Researcher: The target's chain ends in a phenylalanine, and both chains of this antibody crowd around it. The target is a DUF2442 domain-containing protein from Novosphingobium, and the binder is an Fv, a heavy and a light variable domain.

Target sequence: MPNLTFTTAVRKRSQDRYAVEFPGQWEATRYRFFIAGEVLEELGDLEPAIDAETALPVFDDQLGTLLPAADFVWSRSDKLQDEYVITSELLQEFKRDNHSLDEKDSPAEDGKQAF

Starting antibody, the first template: VH: QVQLPESGPRLVKPSETLSLTCSVSGESINNRFVLDTWIRQHPGKGLEWIGNINYKGTTNYSPSLKTRLTISIDTSKNQFYLRLNSATAADTAVYYCARMEEIFYIGGGSTYAILVWGQGTTVTVSS VL: DIVMTQSPLSLPVTPGEPASISCRSSQSLLVSSGYNYLDWYLQKPGQSPQLLIYLASIRLSGVPDRFSGSGSGTYFTLKISRVEAEDVGVYYCMQTYQLPPTFGQGTKVEIK

Modelled complex:
Amino acid sequence: MPNLTFTTAVRKRSQDRYAVEFPGQWEATRYRFFIAGEVLEELGDLEPAIDAETALPVFDDQLGTLLPAADFVWSRSDKLQDEYVITSELLQEFKRDNHSLDEKDSPAEDGKQAF
Amino acid sequence: QVQLPESGPRLVKPSETLSLTCSVSGESINNRFVLDTWIRQHPGKGLEWIGNINYKGTTNYSPSLKTRLTISIDTSKNQFYLRLNSATAADTAVYYCARMEEIFYIGGGSTYAILVWGQGTTVTVSS
Amino acid sequence: DIVMTQSPLSLPVTPGEPASISCRSSQSLLVSSGYNYLDWYLQKPGQSPQLLIYLASIRLSGVPDRFSGSGSGTYFTLKISRVEAEDVGVYYCMQTYQLPPTFGQGTKVEIK
Repeated sequence: MPNLTFTTAVRKRSQDRYAVEFPGQWEATRYRFFIAGEVLEELGDLEPAIDAETALPVFDDQLGTLLPAADFVWSRSDKLQDEYVITSELLQEFKRDNHSLDEKDSPAEDGKQAF
Repeated sequence: QVQLPESGPRLVKPSETLSLTCSVSGESINNRFVLDTWIRQHPGKGLEWIGNINYKGTTNYSPSLKTRLTISIDTSKNQFYLRLNSATAADTAVYYCARMEEIFYIGGGSTYAILVWGQGTTVTVSS
Repeated sequence: DIVMTQSPLSLPVTPGEPASISCRSSQSLLVSSGYNYLDWYLQKPGQSPQLLIYLASIRLSGVPDRFSGSGSGTYFTLKISRVEAEDVGVYYCMQTYQLPPTFGQGTKVEIK
């Protein structure tokens, strides 16, 4: 069964909600994922409300947690929606159920693969 | 909708330097998930990766071109560049800029794939 | 360098019929996570290449479901279940397992 993949190069501060948005794909279906701003505030120990200049570095640094959390939320869904929001509540639920997905599973940085 | 138009001289004399510019629009090239890439296609032949550069200026070069090749980046202009010294007729090709984007998968890994290609520019090396 | 060998190099097809293209690598493209670092591109006449399949079997969003990729290790296949006229062009496999990334020679698909 093919797994969900993410292309984070096009992540951005969302125009219509307090979140960072990034795409995911399963089979040929594209999904929009959102990390709620409160999640980024908590992970970055930041004051609300954060702008793109502040939010995107936190998102980029936390991919090892945020992408598995997004997969957790999506995998449990009926997959009928094209948008998925990772809230503080859902992140905490993910951490409770998936404690072994610590920082050591961070996505590869530049230079960790042959490139 | 990222676009990658190539520009530069289309005729280069042997022994001179082949120089091309990729002008990126739609997104900043100051992006840790992107490898700004040059690929070429010789007449009637397939594709050949030339090299890439990341947002910090770290490069990878094709071993066959490495001694003649320089790739550079200017994030303030949102451009990256190809310079191939001592051109010969064997360098006649269509040159593409390409955007290799990191694709993450569950299990702690990622790959790169070319999500965006320029339209290509033909460079002829001839006297 | 990893050598990528495609077969056939020329593939005349009748619209509505299936097509199959193979790609063999000189060494395994399989990583410990179970993925294969093999992509498929299509270059339609007069156009730049476009990505179809990445990680051997994952179809890029927007690519028709008549395209499928399979294989593991050193042998990979791209299949088109029902060829359409718009599918003509040159198909390339590409490995991104190690530097330098390398392409197959291309398979030219055309209507006979």

What does the template hold on to?

Modeller: That last residue is Phe115. H:Leu35, H:Met100, H:Tyr112, L:Thr96, L:Leu99 and L:Pro101 all press against it. Elsewhere, H:Phe33 covers Thr8, Ala9, Arg11, Asp60 and Leu63 of the target, H:Arg32 forms a salt bridge with Asp61, and H:Phe104 reaches Leu63 and Leu67. The light chain's second loop lies along Gln25 and Arg30. H: and L: mark the binder's chains, and residues without a prefix are the target's. Numbers simply count along each chain. Nobody has made or tested any of these binders: the structures are computed, and so is every effect on binding.

Researcher: Start in the third heavy-chain loop. After H:I106V, how well is the binder expected to bind?

Modeller: Probably about as well as before, so the template stays. H:Ile106 packs against Asp71, and H:Val106 still does, while also touching Asn3. Valine is only slightly smaller and just as greasy, which may be why little changes.

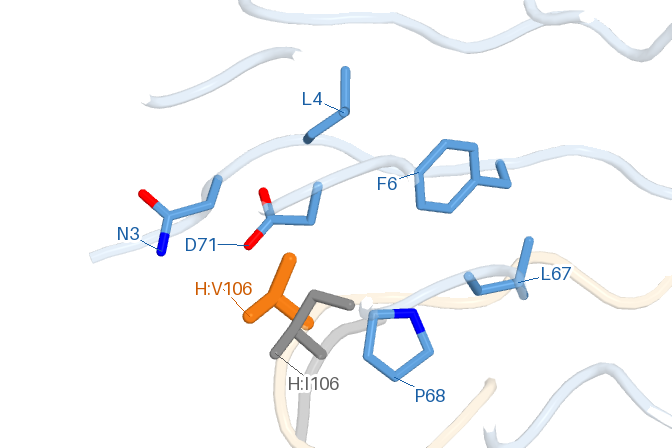
H:I106V beside target residues Asn3, Leu4, Phe6, Leu67, Pro68 and Asp71, with the old side chain in gray, the new one in orange and the target in blue. Each close-up shows one of several predicted models, with close polar atoms joined by dashes; the text counts only contacts that most of the models share.

Researcher: What happens to predicted binding when the binder carries L:I58V, in the second light-chain loop?

Modeller: Binding probably stays level, and the template is unchanged. H:Ile106 picks up Phe6, but L:Ile58 only grazes Asn3, Thr5 and Gln25, and L:Val58 grazes Gln25 alone. A side chain that contributes so little contact probably has little to lose.

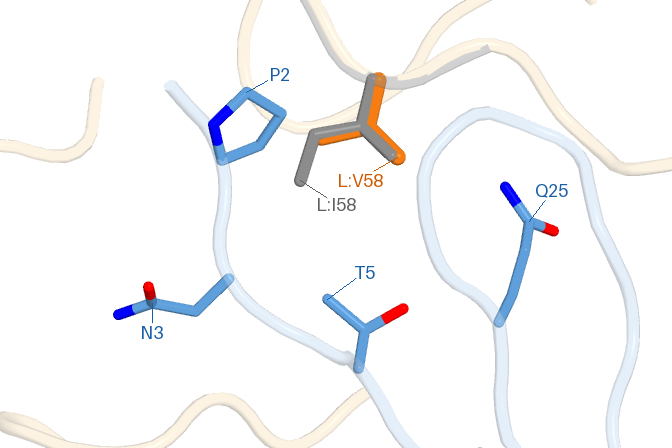
L:I58V beside target residues Pro2, Asn3, Thr5 and Gln25.

Researcher: The next round makes three heavy-chain replacements together: H:R32Q and H:D36W in the first loop and H:L115V in the third. Is this variant predicted to bind more tightly or more loosely than the template?

Modeller: More loosely, by a wide margin, so the template stands. The model no longer places this binder reliably on the target, so its new contacts can't be read. In the template, H:Arg32 packs on Asp60 and pairs with Asp61, while H:Asp36 and H:Leu115 have no steady contact. Glutamine has no charge to offer Asp61, which may contribute, but the three replacements can't be separated.

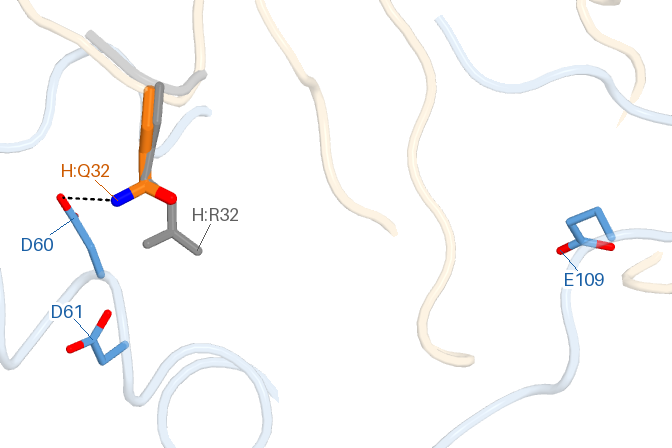
H:R32Q beside target residues Asp60, Asp61 and Glu109.

Researcher: Does H:Y112W, in the third heavy-chain loop, raise, lower or preserve predicted binding?

Modeller: It preserves it, and the template carries on as it was. H:Tyr112 packs on Phe115, and so does H:Trp112. One aromatic ring stands in for another, which plausibly explains the tie.

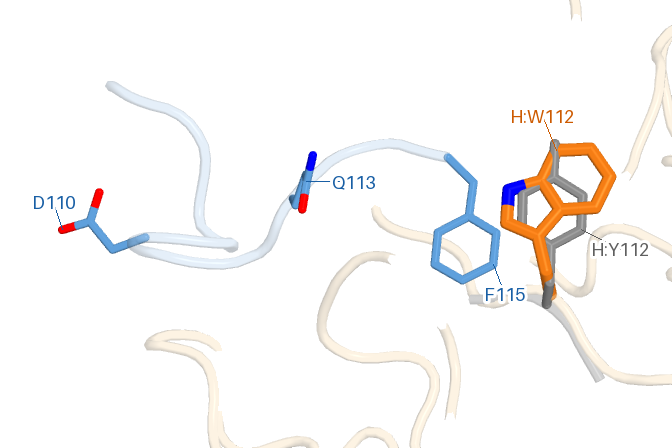
H:Y112W beside target residues Asp110, Gln113 and Phe115.

Researcher: Now H:F104Y in the third heavy-chain loop, with L:Y54L in the framework and L:S61V in the second light-chain loop. Might this variant be expected to bind more poorly?

Modeller: Yes, poorer binding is expected, and the template is kept. H:Tyr104 retains the backbone pairing with Phe6 and the packing on Thr8, Leu63 and Leu67. L:Val61 keeps its backbone hydrogen bond to Gln25 and its packing on Arg30, adding Gln25 and Ala28. The visible loss is at L:54, where tyrosine packs on and hydrogen-bonds to Thr5 but leucine has no steady contact. Leucine can't make that side-chain hydrogen bond, a possible reason, though the round doesn't isolate it.

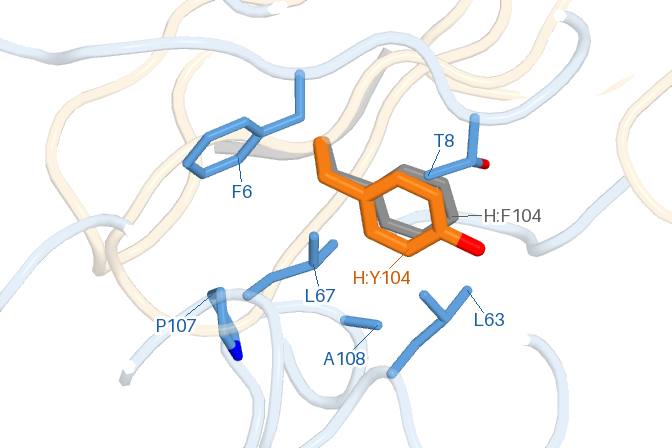
H:F104Y beside target residues Phe6, Thr8, Leu63, Leu67, Pro107 and Ala108.

Researcher: After H:S110L, again in the third heavy-chain loop, how well is the binder expected to bind?

Modeller: Probably much less well than before, so the template remains. H:Ser110 makes no steady contact with the target, and with leucine there the model loses a trustworthy placement altogether. The contacts don't explain the drop. Leucine's extra bulk may disturb the loop, but that is only an inference.

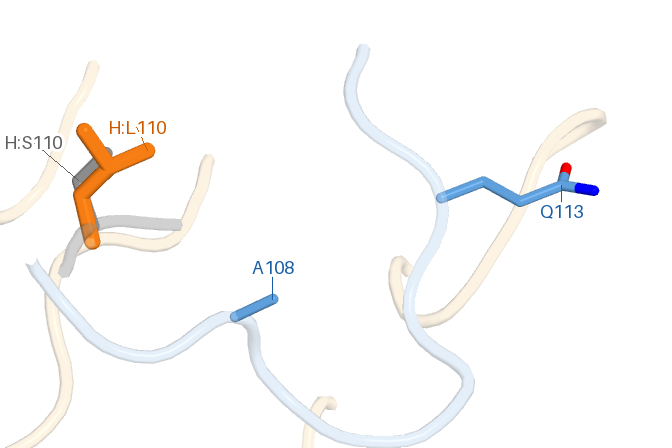
H:S110L beside target residues Ala108 and Gln113.

Researcher: What happens to predicted binding when the binder carries H:E102T, H:S110L and L:Q98Y, all in third loops?

Modeller: Binding probably deteriorates badly, and the template doesn't move. Again there is no reliable placement to read. In the template, H:Glu102 only brushes Phe6, Thr7 and Thr8, and L:Gln98 has no steady contact. H:S110L alone is already predicted to do this much harm, so it could account for the result. What the other two add stays unknown.

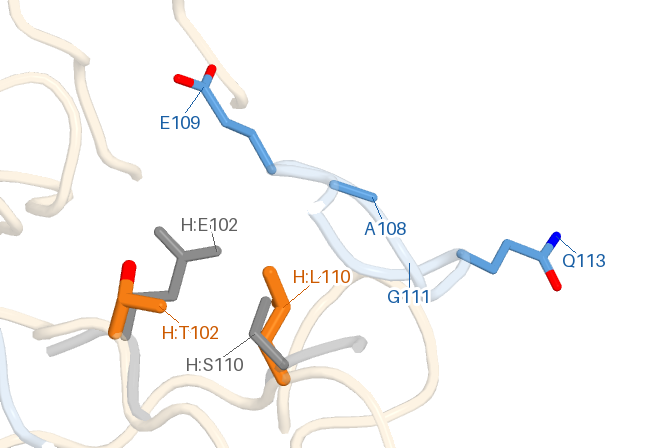
H:S110L and H:E102T beside target residues Ala108, Glu109, Gly111 and Gln113.

Researcher: Turn to the second heavy-chain loop and H:N54R. Is this variant predicted to bind more tightly or more loosely than the template?

Modeller: Neither; it is expected to bind about as well, and the template stays. H:Asn54 has no steady contact, whereas the side chain of H:Arg54 hydrogen-bonds to the backbone of Phe115. Meanwhile L:Thr96 gives up its packing on Phe115 for a backbone hydrogen bond to Lys112. The new polar contact may simply be offset by that lost packing.

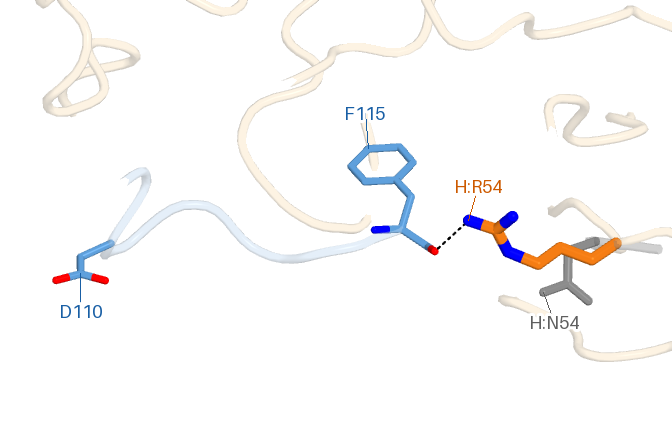
H:N54R beside target residues Asp110 and Phe115.

Researcher: Does H:F33Y, in the first heavy-chain loop, raise, lower or preserve predicted binding?

Modeller: It raises it, and H:Tyr33 joins the template. The phenylalanine packs on Thr8, Ala9, Arg11, Asp60 and Leu63. Tyrosine keeps all of that and adds a hydrogen bond to Asp60. H:Ile106 also gains packing on Phe6. The likely reason is that tyrosine keeps the aromatic ring and brings a hydroxyl to an acidic neighbour.

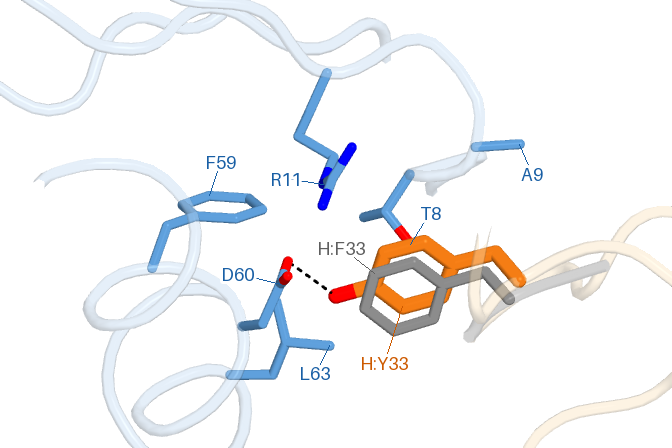
H:F33Y beside target residues Thr8, Ala9, Arg11, Phe59, Asp60 and Leu63.

Researcher: With H:Tyr33 in place, might H:F104L be expected to bind more poorly?

Modeller: Yes, poorer binding is expected, so the template keeps H:Phe104. Leucine preserves the backbone pairing with Phe6 and the packing on Thr8 and Leu67, but loses Leu63. Nearby, H:Ile103 lets go of Thr7 and H:Ile106 of Phe6, while L:Tyr97 gains a hydrogen bond to the backbone of Asp110. Leucine is smaller and has no ring, so it probably fills this greasy patch less well.

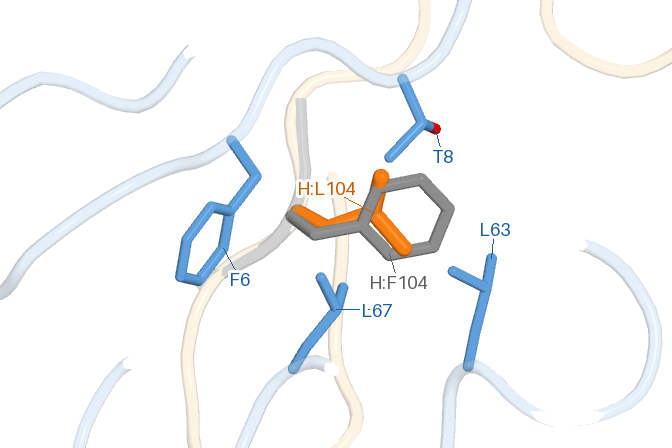
H:F104L beside target residues Phe6, Thr8, Leu63 and Leu67.

Researcher: After L:S61L, in the second light-chain loop, how well is the binder expected to bind?

Modeller: Probably better than before, and L:Leu61 enters the template. L:Ser61 packs on Gln25 and Arg30, with hydrogen bonds to Gln25 and to the backbone of Ala28. Leucine gives up those bonds but packs on Gln25, Ala28 and Arg30, and L:Tyr54 gains a hydrogen bond to Gln25. The larger, apolar side chain probably repays the lost polar contacts.

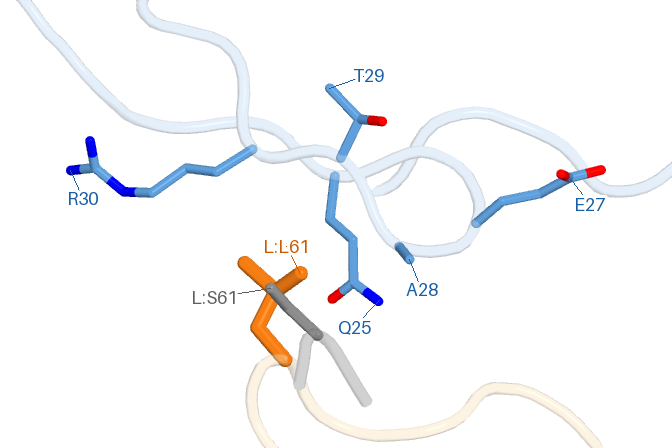
L:S61L beside target residues Gln25, Glu27, Ala28, Thr29 and Arg30.

Researcher: What happens to predicted binding when the binder carries L:S32K, in the first light-chain loop?

Modeller: Binding probably stays level, and the template is unchanged. L:Ser32 merely skims Glu109 and Asp110. L:Lys32 makes a backbone hydrogen bond to Asp110, L:Ser33 does the same, and L:Val31 packs there. H:Tyr105 switches its hydrogen bond from Glu109 to Asp110, and L:Leu99 loses its backbone bond to Gln113. Lysine's positive charge should suit this acidic stretch, but the gains and losses may balance.

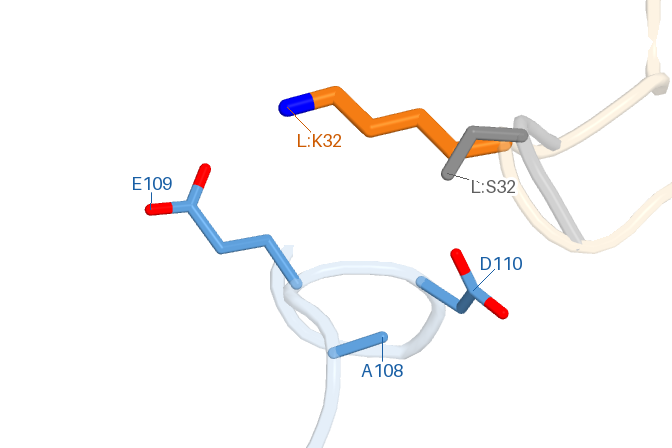
L:S32K beside target residues Ala108, Glu109 and Asp110.

Researcher: Back to the first heavy-chain loop. Is the H:Y33G variant predicted to bind more tightly or more loosely than the template?

Modeller: Far more loosely, so H:Tyr33 stays. Glycine only grazes Ala9. The packing on Thr8, Arg11, Asp60 and Leu63 disappears, along with the hydrogen bond to Asp60. H:Met100 packs on Phe115 here, but L:Leu99 loses its bond to Gln113. With no side chain, glycine leaves the patch almost bare, the likely cause of the drop.

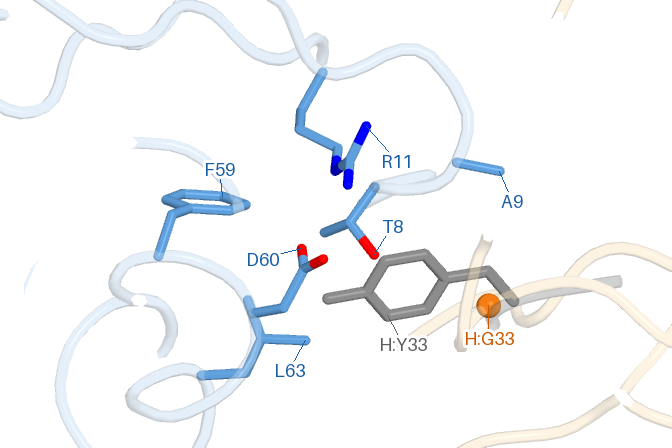
H:Y33G beside target residues Thr8, Ala9, Arg11, Phe59, Asp60 and Leu63.

Researcher: Do H:E101Y, in the third heavy-chain loop, and L:S32K and L:Y37H, both in the first light-chain loop, together raise, lower or preserve predicted binding?

Modeller: They raise it, and all three enter the template. H:Tyr101 packs on Ala9 as the glutamate does, and L:His37 packs on Lys112 as the tyrosine does. L:Lys32 pairs with Asp110 through the backbone and packs on it, with L:Val31, L:Ser33 and H:Tyr105 also engaging Asp110. In exchange, H:Ile103 loses Thr7, H:Tyr105 loses Glu109 and L:Tyr97 loses Gly111. L:S32K alone is predicted to be neutral, so the gain probably depends on another replacement or on the combination. Which one is unresolved.

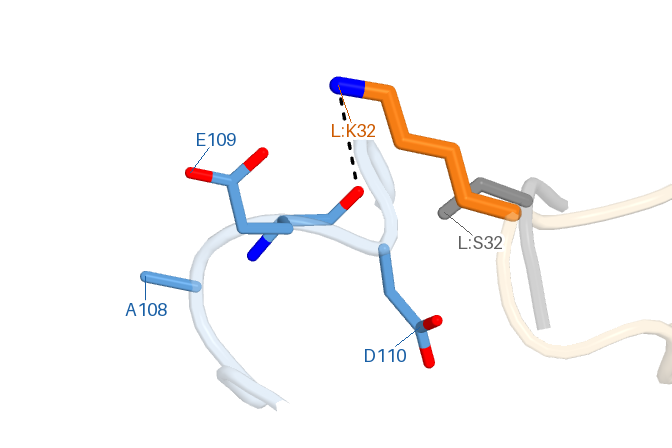
L:S32K beside target residues Ala108, Glu109 and Asp110.

Researcher: Might the variant with H:Y33H, L:L61S and L:L99A, one replacement in each of three loops, be expected to bind more poorly?

Modeller: Yes, far poorer binding is expected, and the template is retained. H:His33 keeps the hydrogen bond to Asp60 and the packing on Thr8, Ala9 and Arg11, but no longer packs on Asp60 or Leu63. L:Ser61 keeps only a backbone bond to Gln25. L:Ala99 just brushes the tail, where leucine packs on Phe115 and bonds to Gln113. Two of the three side chains become smaller, and the lost packing probably matters, but the shares can't be divided.

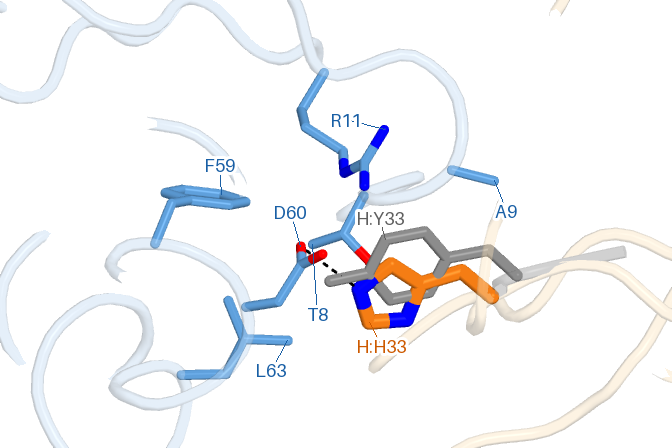
H:Y33H beside target residues Thr8, Ala9, Arg11, Phe59, Asp60 and Leu63.

Researcher: After H:V34T, H:G108A and L:S33K, how well is the binder expected to bind? These sit in the first and third heavy-chain loops and the first light-chain loop.

Modeller: Probably less well than before, so the template holds. H:34 grazes Ala9 either way, and H:108 shifts from grazing Pro107 to grazing Asp105. L:Ser33 hydrogen-bonds to Asp110, whereas L:Lys33 packs on Asp105 instead. H:Tyr105 and L:Val31 also release Asp110, and H:Ile106 releases Asp71. H:Met100 gains Phe115 and L:Ile58 gains Asn3. The weakened hold on Asp110 is a plausible reason, though no single replacement can be blamed.

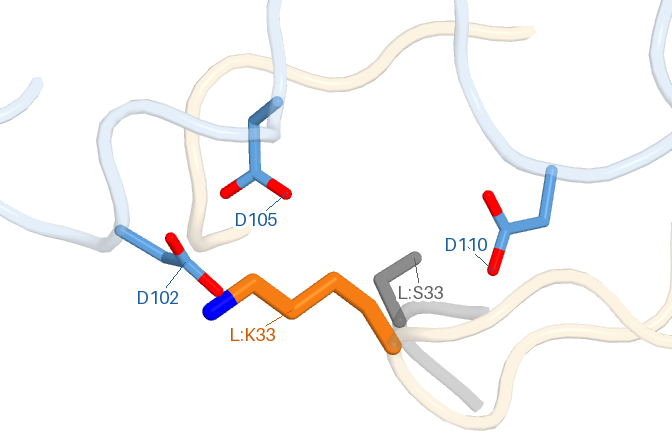
L:S33K beside target residues Asp102, Asp105 and Asp110.

Researcher: Which design is the overall best?

Modeller: The current template, which carries H:F33Y, H:E101Y, L:S32K, L:Y37H and L:S61L. It is predicted to bind far better than the starting antibody.

Final design: VH: QVQLPESGPRLVKPSETLSLTCSVSGESINNRYVLDTWIRQHPGKGLEWIGNINYKGTTNYSPSLKTRLTISIDTSKNQFYLRLNSATAADTAVYYCARMYEIFYIGGGSTYAILVWGQGTTVTVSS VL: DIVMTQSPLSLPVTPGEPASISCRSSQSLLVKSGYNHLDWYLQKPGQSPQLLIYLASIRLLGVPDRFSGSGSGTYFTLKISRVEAEDVGVYYCMQTYQLPPTFGQGTKVEIK

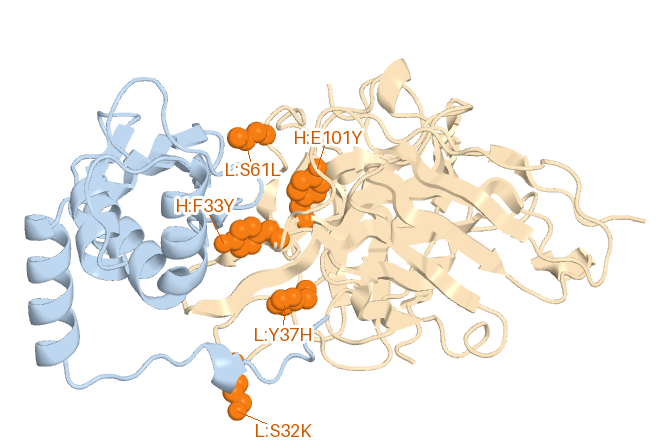
The whole final complex, with the target in pale blue, the binder in pale orange and the side chains that differ from the start as orange spheres.

Researcher: So what does this target want from a binder?

Modeller: The predictions favor a tyrosine at H:33, where a ring covers Thr8, Ala9, Arg11 and Leu63 and a hydroxyl meets Asp60. Glycine fares far worse there, and histidine does no better in company with other changes. At H:104 they favor phenylalanine against Leu63 and Leu67: leucine is worse alone, and tyrosine appears only in a weaker combination. At L:61, leucine is preferred over serine along Gln25, Ala28 and Arg30.

The Phe115 tail accepts either tyrosine or tryptophan at H:112, and leucine at L:99 looks worth keeping. Near Asp110, serine at L:33 seems useful, while lysine at L:32 is tolerated but shows no gain by itself. Arginine at H:32 suits Asp61 on charge, although its loss was never examined alone. Tyrosine at H:101 and histidine at L:37 belong to a successful set, so their separate value is open.

Above all, avoid leucine at H:110, even though the serine there touches nothing steadily. A position without contacts isn't necessarily free to change. By contrast, H:106 and L:58 accept valine, and H:54 accepts arginine, with no predicted benefit.